# Designing a minibinder against RsmD

The target is 16S rRNA (guanine(966)-N(2))-methyltransferase RsmD, from the Terrabacteria group.

Target sequence: MRIVGGKHRGRQLKRVEKQTTRETADMVKVAVFNMLLSHMDGTVLDLFAGSGAYGIEAISRGVKHAIFVDHDKDACLTIKHNVEMIGETDASTIYNMSYETFLKTKLEGYTFDVVFLDPPYALNVYEDVISMLEPYINDSGVVVCESDKKLDLPEQIKSLHQIKEKMYGIKKITIYQK

Starting binder sequence: SLVTPEELDGLDFEDYSEAQMQAAGRLAREAARRAAEELGLSPEEEFEAFLRALLKAAPAVKAIERGEPFTYESFLQ

The two are predicted to dock like this:
């Protein structure tokens, strides 16, 4: 997978093993960031980060700080490698912990302008996670959910409302805005 | 030349099936590979060719499904 836009465009990212094709992953990422053109500033949270593809793309496009969370040590080492390769270590904070531990212990002191939620689909944790994050999302901040296309997500969660819902193959992108 | 943010914003494969997404991706990748071979492109230049091909690949997949003839020569124009 490559960085598609911004100052690091064209740089090759190291991947955690996935079954999706490289082309399909690039296509979905292009689509997601086309929906976020006015939101590439401030602080991003990549809560189920994997290789950090979403958070790193956001940094490349002008976001000032990215927080990456993944419980998998190999994923966190991959994120570290990728941010070091592009010289963005100082813009990056990596937590090797579960999303539950992060939400319980690390939220105080943060506010977010963009949140990426790409959990394993079997978890179906979107509503609970978004509810917990809502007080920490800045005005007009967005939450970007990648889910199975068959999953119905609530129209509203606290002050957050769906502003977009789009399908790409077997995936659905849902965007909430505060 | 680089694909502009405005050109990327025009990319539209919403509601494509998984098969259509994969077909568009494969078509754009193969077109980029052929351009790279013909023009001696670097890996970064080939990725730019892939992005540019992807802009055209979505309608091309639908045209092929309708039975329209396809060549990489005309697609790369």
């Amino acid at each position: 997978m490559r960085i598609v836009g911004g100052k690091h465009r064209g740089r090759q990212l190291k991947r955690v093993e996935k079954q999706t094709t490289r082309e399909t992953a690039d296509m979905v990422k292009v689509a997601v960031f086309n929906m976020l053109l006015s939101h590439m500033d401030g602080t991003v949270l990549d809560l189920f980060a994997g290789s950090g593809a979403y958070g790193i793309e956001a940094i490349s496009r002008g976001v000032k700080h990215a927080i990456f969370v993944d419980h998998d040590k190999d994923a966190c080492l991959t994120i570290k490698h990728n941010v070091e390769m592009i010289g963005e270590t100082d813009a990056s904070t990596i937590y090797n912990m579960s999303y539950e531990t992060f939400l319980k212990t690390k939220l105080e002191g943060y506010t977010f302008d963009v949140v990426f939620l790409d959990p394993p689909y079997a978890l179906n944790v979107y509503e609970d996670v978004i509810s917990m994050l809502e007080p920490y999302i800045n005005d007009s901040g967005v939450v970007v959910c990648e889910s199975d296309k068959k999953l119905d997500l609530p129209e509203q969660i606290k002050s957050l409302h769906q502003i977009k819902e789009k399908m790409y193959g077997i995936k659905k992108i849902t965007i909430y805005q505060k | 030349s680089l694909v502009t943010p405005e050109e990327l914003d025009g990319l539209d494969f919403e509601d494509y099936s998984e098969a259509q997404m994969q077909a568009a991706g494969r078509l754009a990748r193969e077109a980029a590979r052929r351009a790279a071979e013909e023009l001696g492109l670097s890996p970064e230049e080939e990725f730019e060719a892939f992005l540019r091909a992807l802009l055209k690949a979505a309608p091309a997949v639908k045209a092929i499904e309708r039975g329209e003839p396809f060549t990489y020569e005309s697609f790369l124009q």

All structures and effects on binding described here come from computation, not measurement.

## Helix 3 and the target's N-terminal region

P43D, in the binder's helix 3, makes predicted binding far weaker than in the starting design. The proline only grazes target R2. An aspartate might seem a good partner for that arginine, but the variant cannot be placed reliably on the target, so no contacts explain the loss.

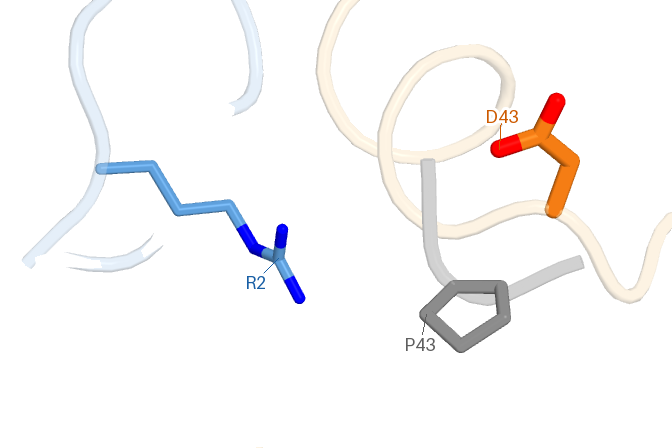
P43D beside target R2, overlaid on the earlier design's pose, with the old side chain gray, the new one orange and target residues blue. Dashes in these pictures mark polar contacts in a single prediction; some don't hold up in repeat predictions, and the text doesn't count them.

F50W, further along helix 3, gives higher predicted affinity and is carried forward. The phenylalanine lies against target E23, whereas the tryptophan rests on target D26. Its larger ring may cover this face of the target helix better.

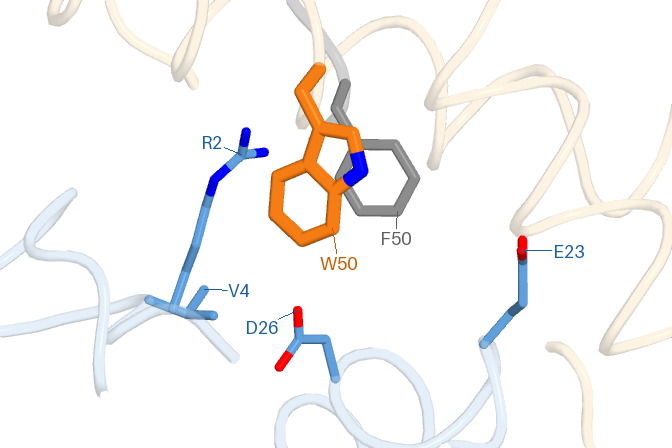
F50W with target R2, V4, E23 and D26.

Adding F47N in the same helix strengthens predicted binding again, making F50W/F47N the best design so far. The phenylalanine leans on target R2, R9 and G10. The asparagine sits against target V4 and G10 and hydrogen-bonds to the V4 backbone, which suggests that a small amide suits this loop. The binder's N-terminal contacts also rearrange: P5 replaces L8 in making a backbone hydrogen bond to target N34, and V3 loses its bond to target R9.

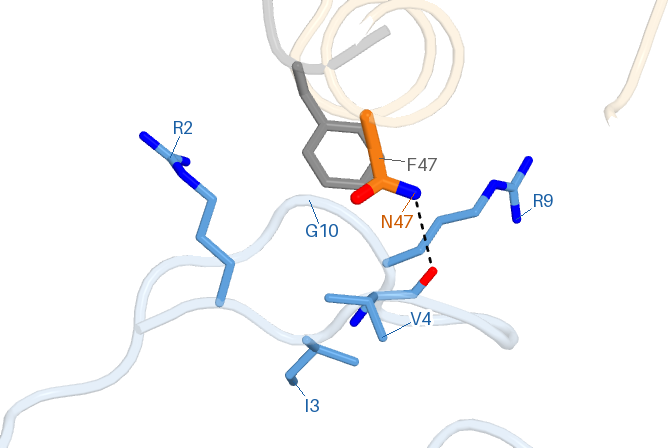
F47N with target R2, I3, V4, R9 and G10.

## Along the target's helical surface

With L11W, in the loop after binder helix 1, predicted affinity is far lower than for the best design so far. The leucine just brushes target V30, and the tryptophan makes only glancing contact with target V30, A31 and N34. The binder shifts, and its P5 loses hold of target N34 and L37. The bulky ring seems to displace useful contacts without replacing them.

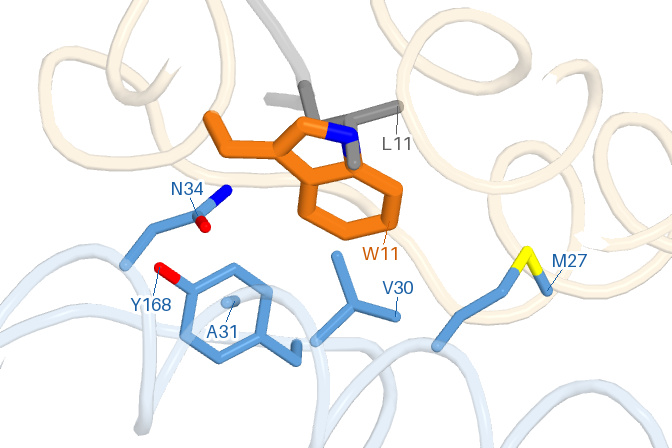
L11W with target M27, V30, A31, N34 and Y168.

G25R, in binder helix 2, weakens predicted binding greatly. The glycine lies just within reach of target E23 and M27, and with arginine no dependable binding mode emerges. There may be too little room for a long side chain, even with an opposite charge nearby.

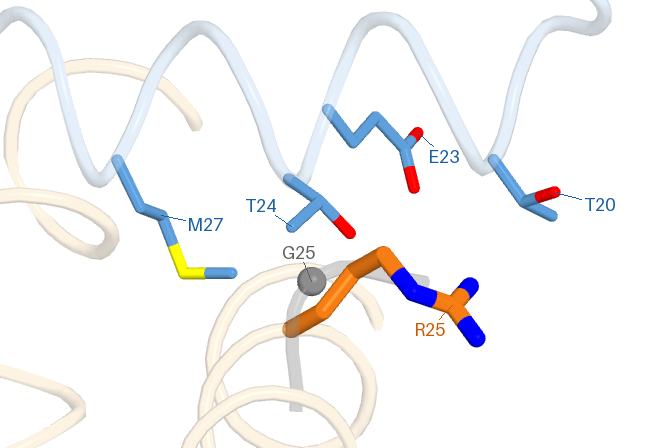
G25R with target T20, E23, T24 and M27.

The pair G25R/L54M also has far lower predicted affinity. Binder L54, in helix 3, ordinarily rests on target M27, but this variant's placement is again uncertain. Since G25R alone causes a large loss, the result says little about methionine.

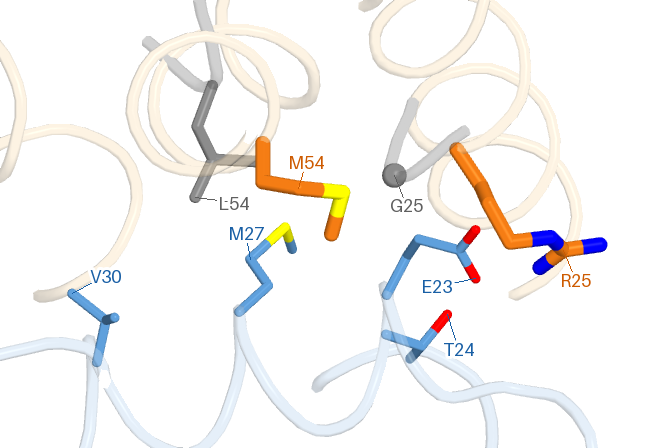
G25R/L54M with target E23, T24, M27 and V30.

Predicted binding is weaker with L54Q. The glutamine still lies against target M27, but binder M21 loses contact with target Y168. A polar amide is probably a poorer partner than leucine for the nonpolar side chain of target M27.

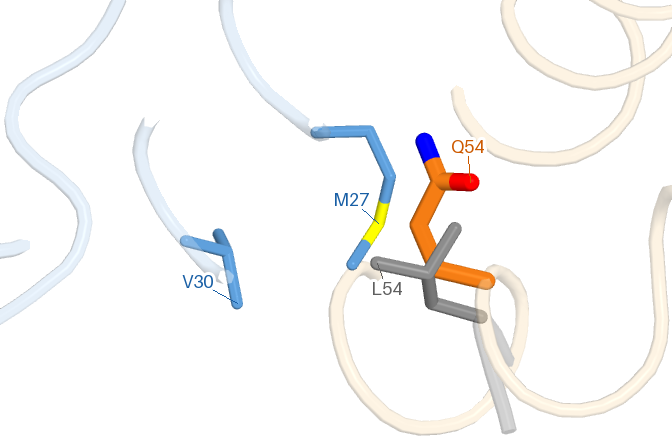
L54Q with target M27 and V30.

P5D, in binder helix 1, lowers predicted affinity. The aspartate keeps the contact with target L37 but loses the backbone hydrogen bond to target N34. Binder L8 picks up such a bond while giving up its packing against target V30 and N34, and binder D9 loses its own bond to N34. Proline's rigidity may help hold this short helix in position.

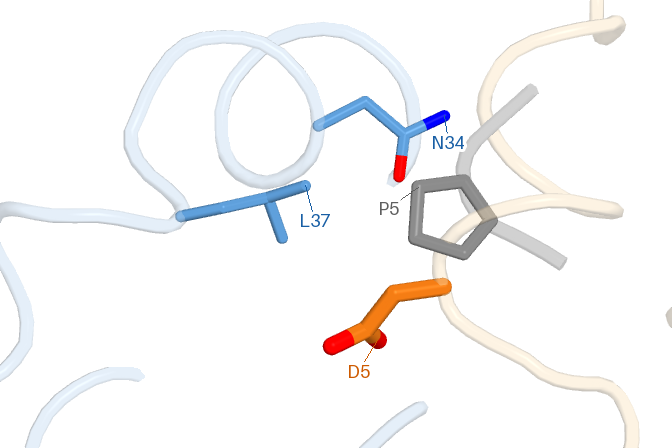
P5D with target N34 and L37.

Back in helix 3, L54F leaves predicted binding much weaker. The ring reaches target V30 as well as M27, yet binder M21 again parts from target Y168. Together with the glutamine result, this suggests that the site prefers a nonpolar side chain of moderate size. An added contact does not guarantee a better fit.

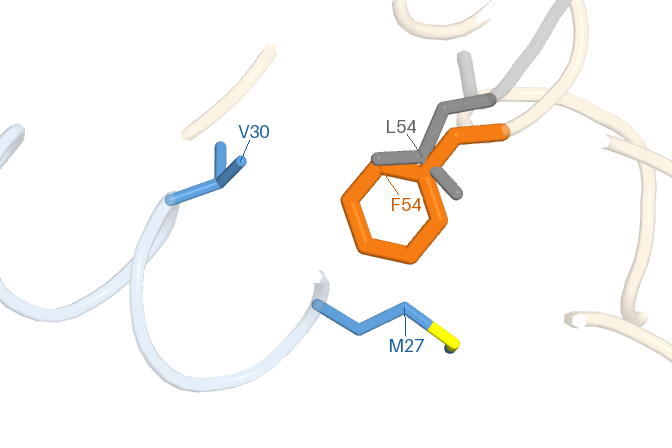
L54F with target M27 and V30.

## The target's loops and strand edge

Y16F/A58G raises predicted affinity, and both changes join F50W/F47N in the best design so far. In the binder loop before helix 2, the tyrosine only skims target G169, whereas the phenylalanine pairs with it backbone to backbone, recovering a hydrogen bond seen in the starting design. Binder E14 gains a salt bridge to target K166, and binder L2 settles against target R9. Binder position 58, in helix 3, has no lasting target contact before or after. The loop may be better seated, but neither change is tested alone, so the credit cannot be assigned.

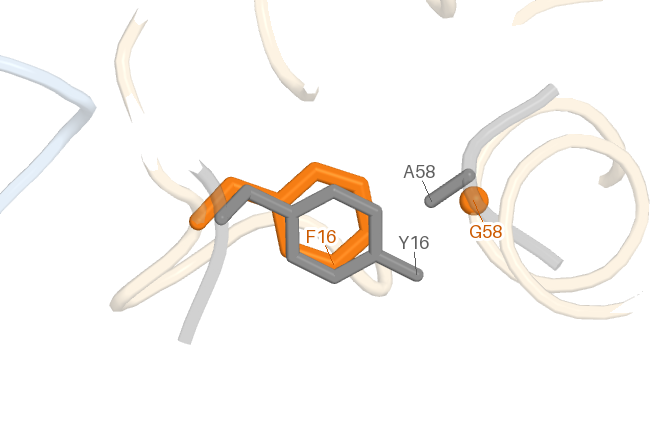
Y16F/A58G, with no target residue near enough to be drawn.

E44V, in helix 3, leaves predicted binding essentially unchanged and is not kept. Both side chains make only marginal contact with target R9, so the charge here appears to matter little.

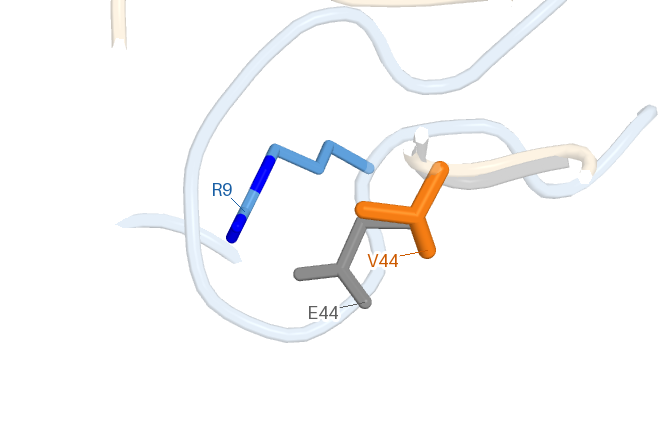
E44V with target R9.

Predicted affinity is much lower with N47D. The aspartate forms a salt bridge with target R2, but gives up the hydrogen bond to the target V4 backbone and the close fit against V4 and G10. Asparagine's side chain can donate a hydrogen bond, while a charged aspartate cannot and is costlier to remove from water. That may explain why such similar shapes fare so differently.

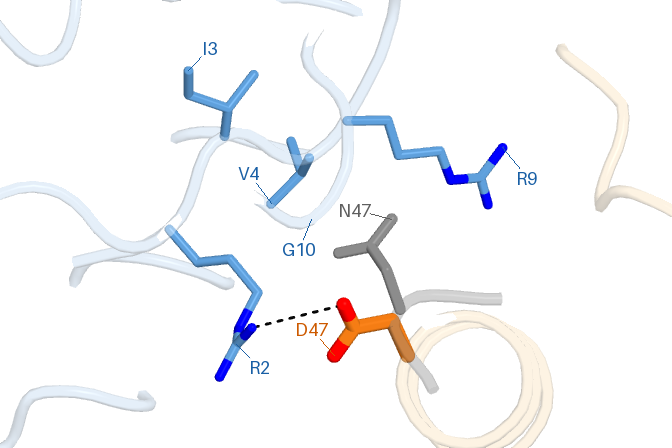
N47D with target R2, I3, V4, R9 and G10.

L2K/S17Q, which alters two binder loop positions, gives far weaker predicted binding. Beforehand, L2 lies against target R9 and S17 lightly touches target G169. Afterwards, the binder has no trustworthy placement. Repulsion between lysine and target R9 is plausible, but its effect cannot be separated from that of S17Q.

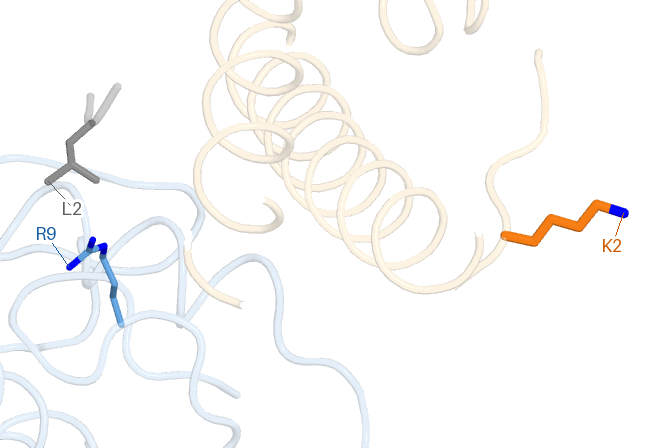
L2K beside target R9, overlaid on the earlier design's pose.

## Binder helices 1 and 2 and the loop between them

L8S/E18L lowers predicted affinity sharply. In helix 1, serine loses the leucine's packing against target V30 and N34 and only grazes target M35 and K164. In helix 2, leucine cannot make the glutamate's hydrogen bond to the target I170 backbone, and merely brushes target T24, G169 and I170. Either loss, or both, could be responsible.

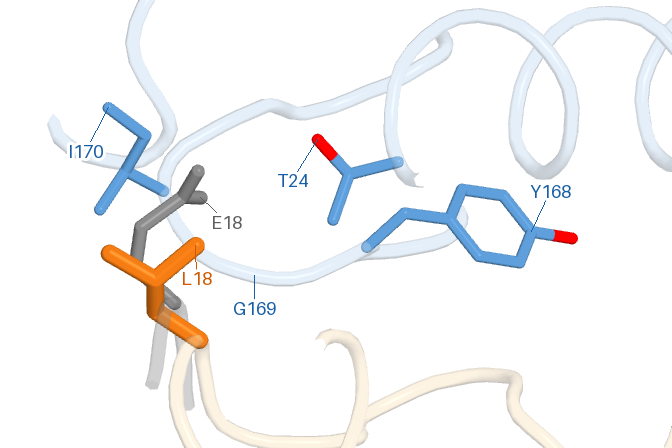
E18L with target T24, Y168, G169 and I170.

With A24P, predicted binding is far weaker. Both residues have only slight contact with target M27, so the local contacts do not explain it. Proline probably distorts helix 2, which would fit the losses elsewhere: binder F13 leaves target Y168, and binder E14 loses its salt bridge to target K166.

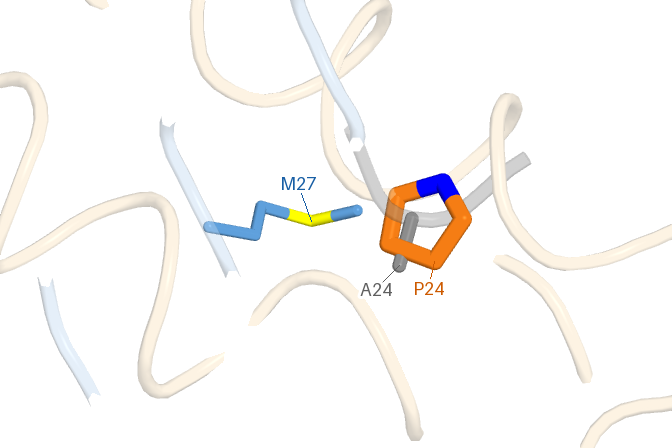
A24P with target M27.

L8Y/F13Y results in much lower predicted affinity. Both tyrosines keep the old partners: target V30 and N34 for position 8, and target M27 and Y168 for loop position 13. However, binder L2 leaves target R9, binder D9 loses its hydrogen bond to target N34, and the salt bridge from binder E14 to target K166 breaks. The added bulk or hydroxyl groups may disturb the wider fit, though neither change can be singled out.

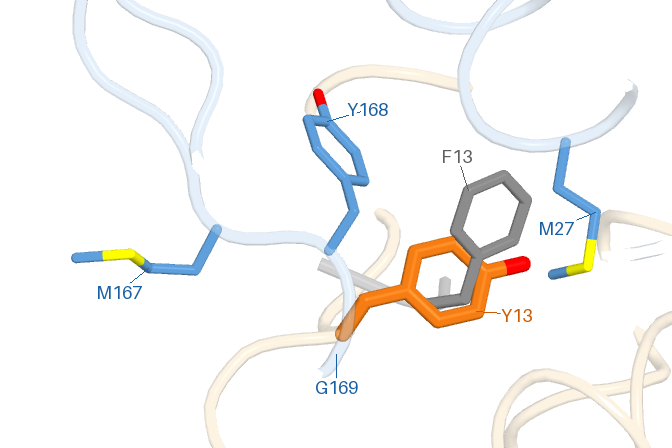
F13Y with target M27, M167, Y168 and G169.

## The whole interface

The best design overall is Y16F/F47N/F50W/A58G. Its predicted binding is far stronger than that of the starting design, and its interface is modelled with confidence.

Final binder sequence: SLVTPEELDGLDFEDFSEAQMQAAGRLAREAARRAAEELGLSPEEENEAWLRALLKAGPAVKAIERGEPFTYESFLQ

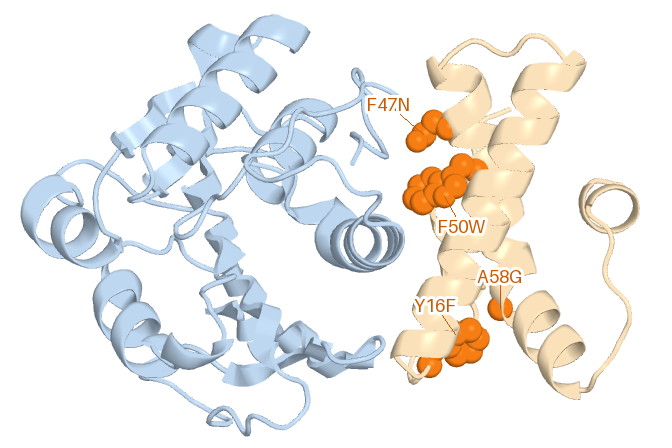
The whole final complex, with the target pale blue, the binder pale orange and side chains that differ from the start as orange spheres.

Along the target's helical surface, the predictions favor well-fitted nonpolar side chains. Binder F13, M21 and L54 gather around target M27, and binder L8, W50 and L51 cover target V30, with W50 also reaching target V4 and D26. Binder P5 rests on target L37 and, like binder D9, hydrogen-bonds to target N34.

Around that patch, they favor hydrogen bonds to the target's backbone: a neutral amide at binder position 47 for target V4, the backbone of binder D15 and F16 for target M167 and G169, and binder E18 for target I170. Binder E14, R29 and E48 supply opposite charges for target K166, E23 and R9, although no variant tests them directly.

The changes to avoid, on these predictions, are tryptophan at binder position 11, arginine at 25, proline at 24, aspartate at 5, 43 or 47, and a polar or aromatic replacement for L54. L2K/S17Q, L8S/E18L and L8Y/F13Y are disfavored as pairs, with the effect of each single change unknown.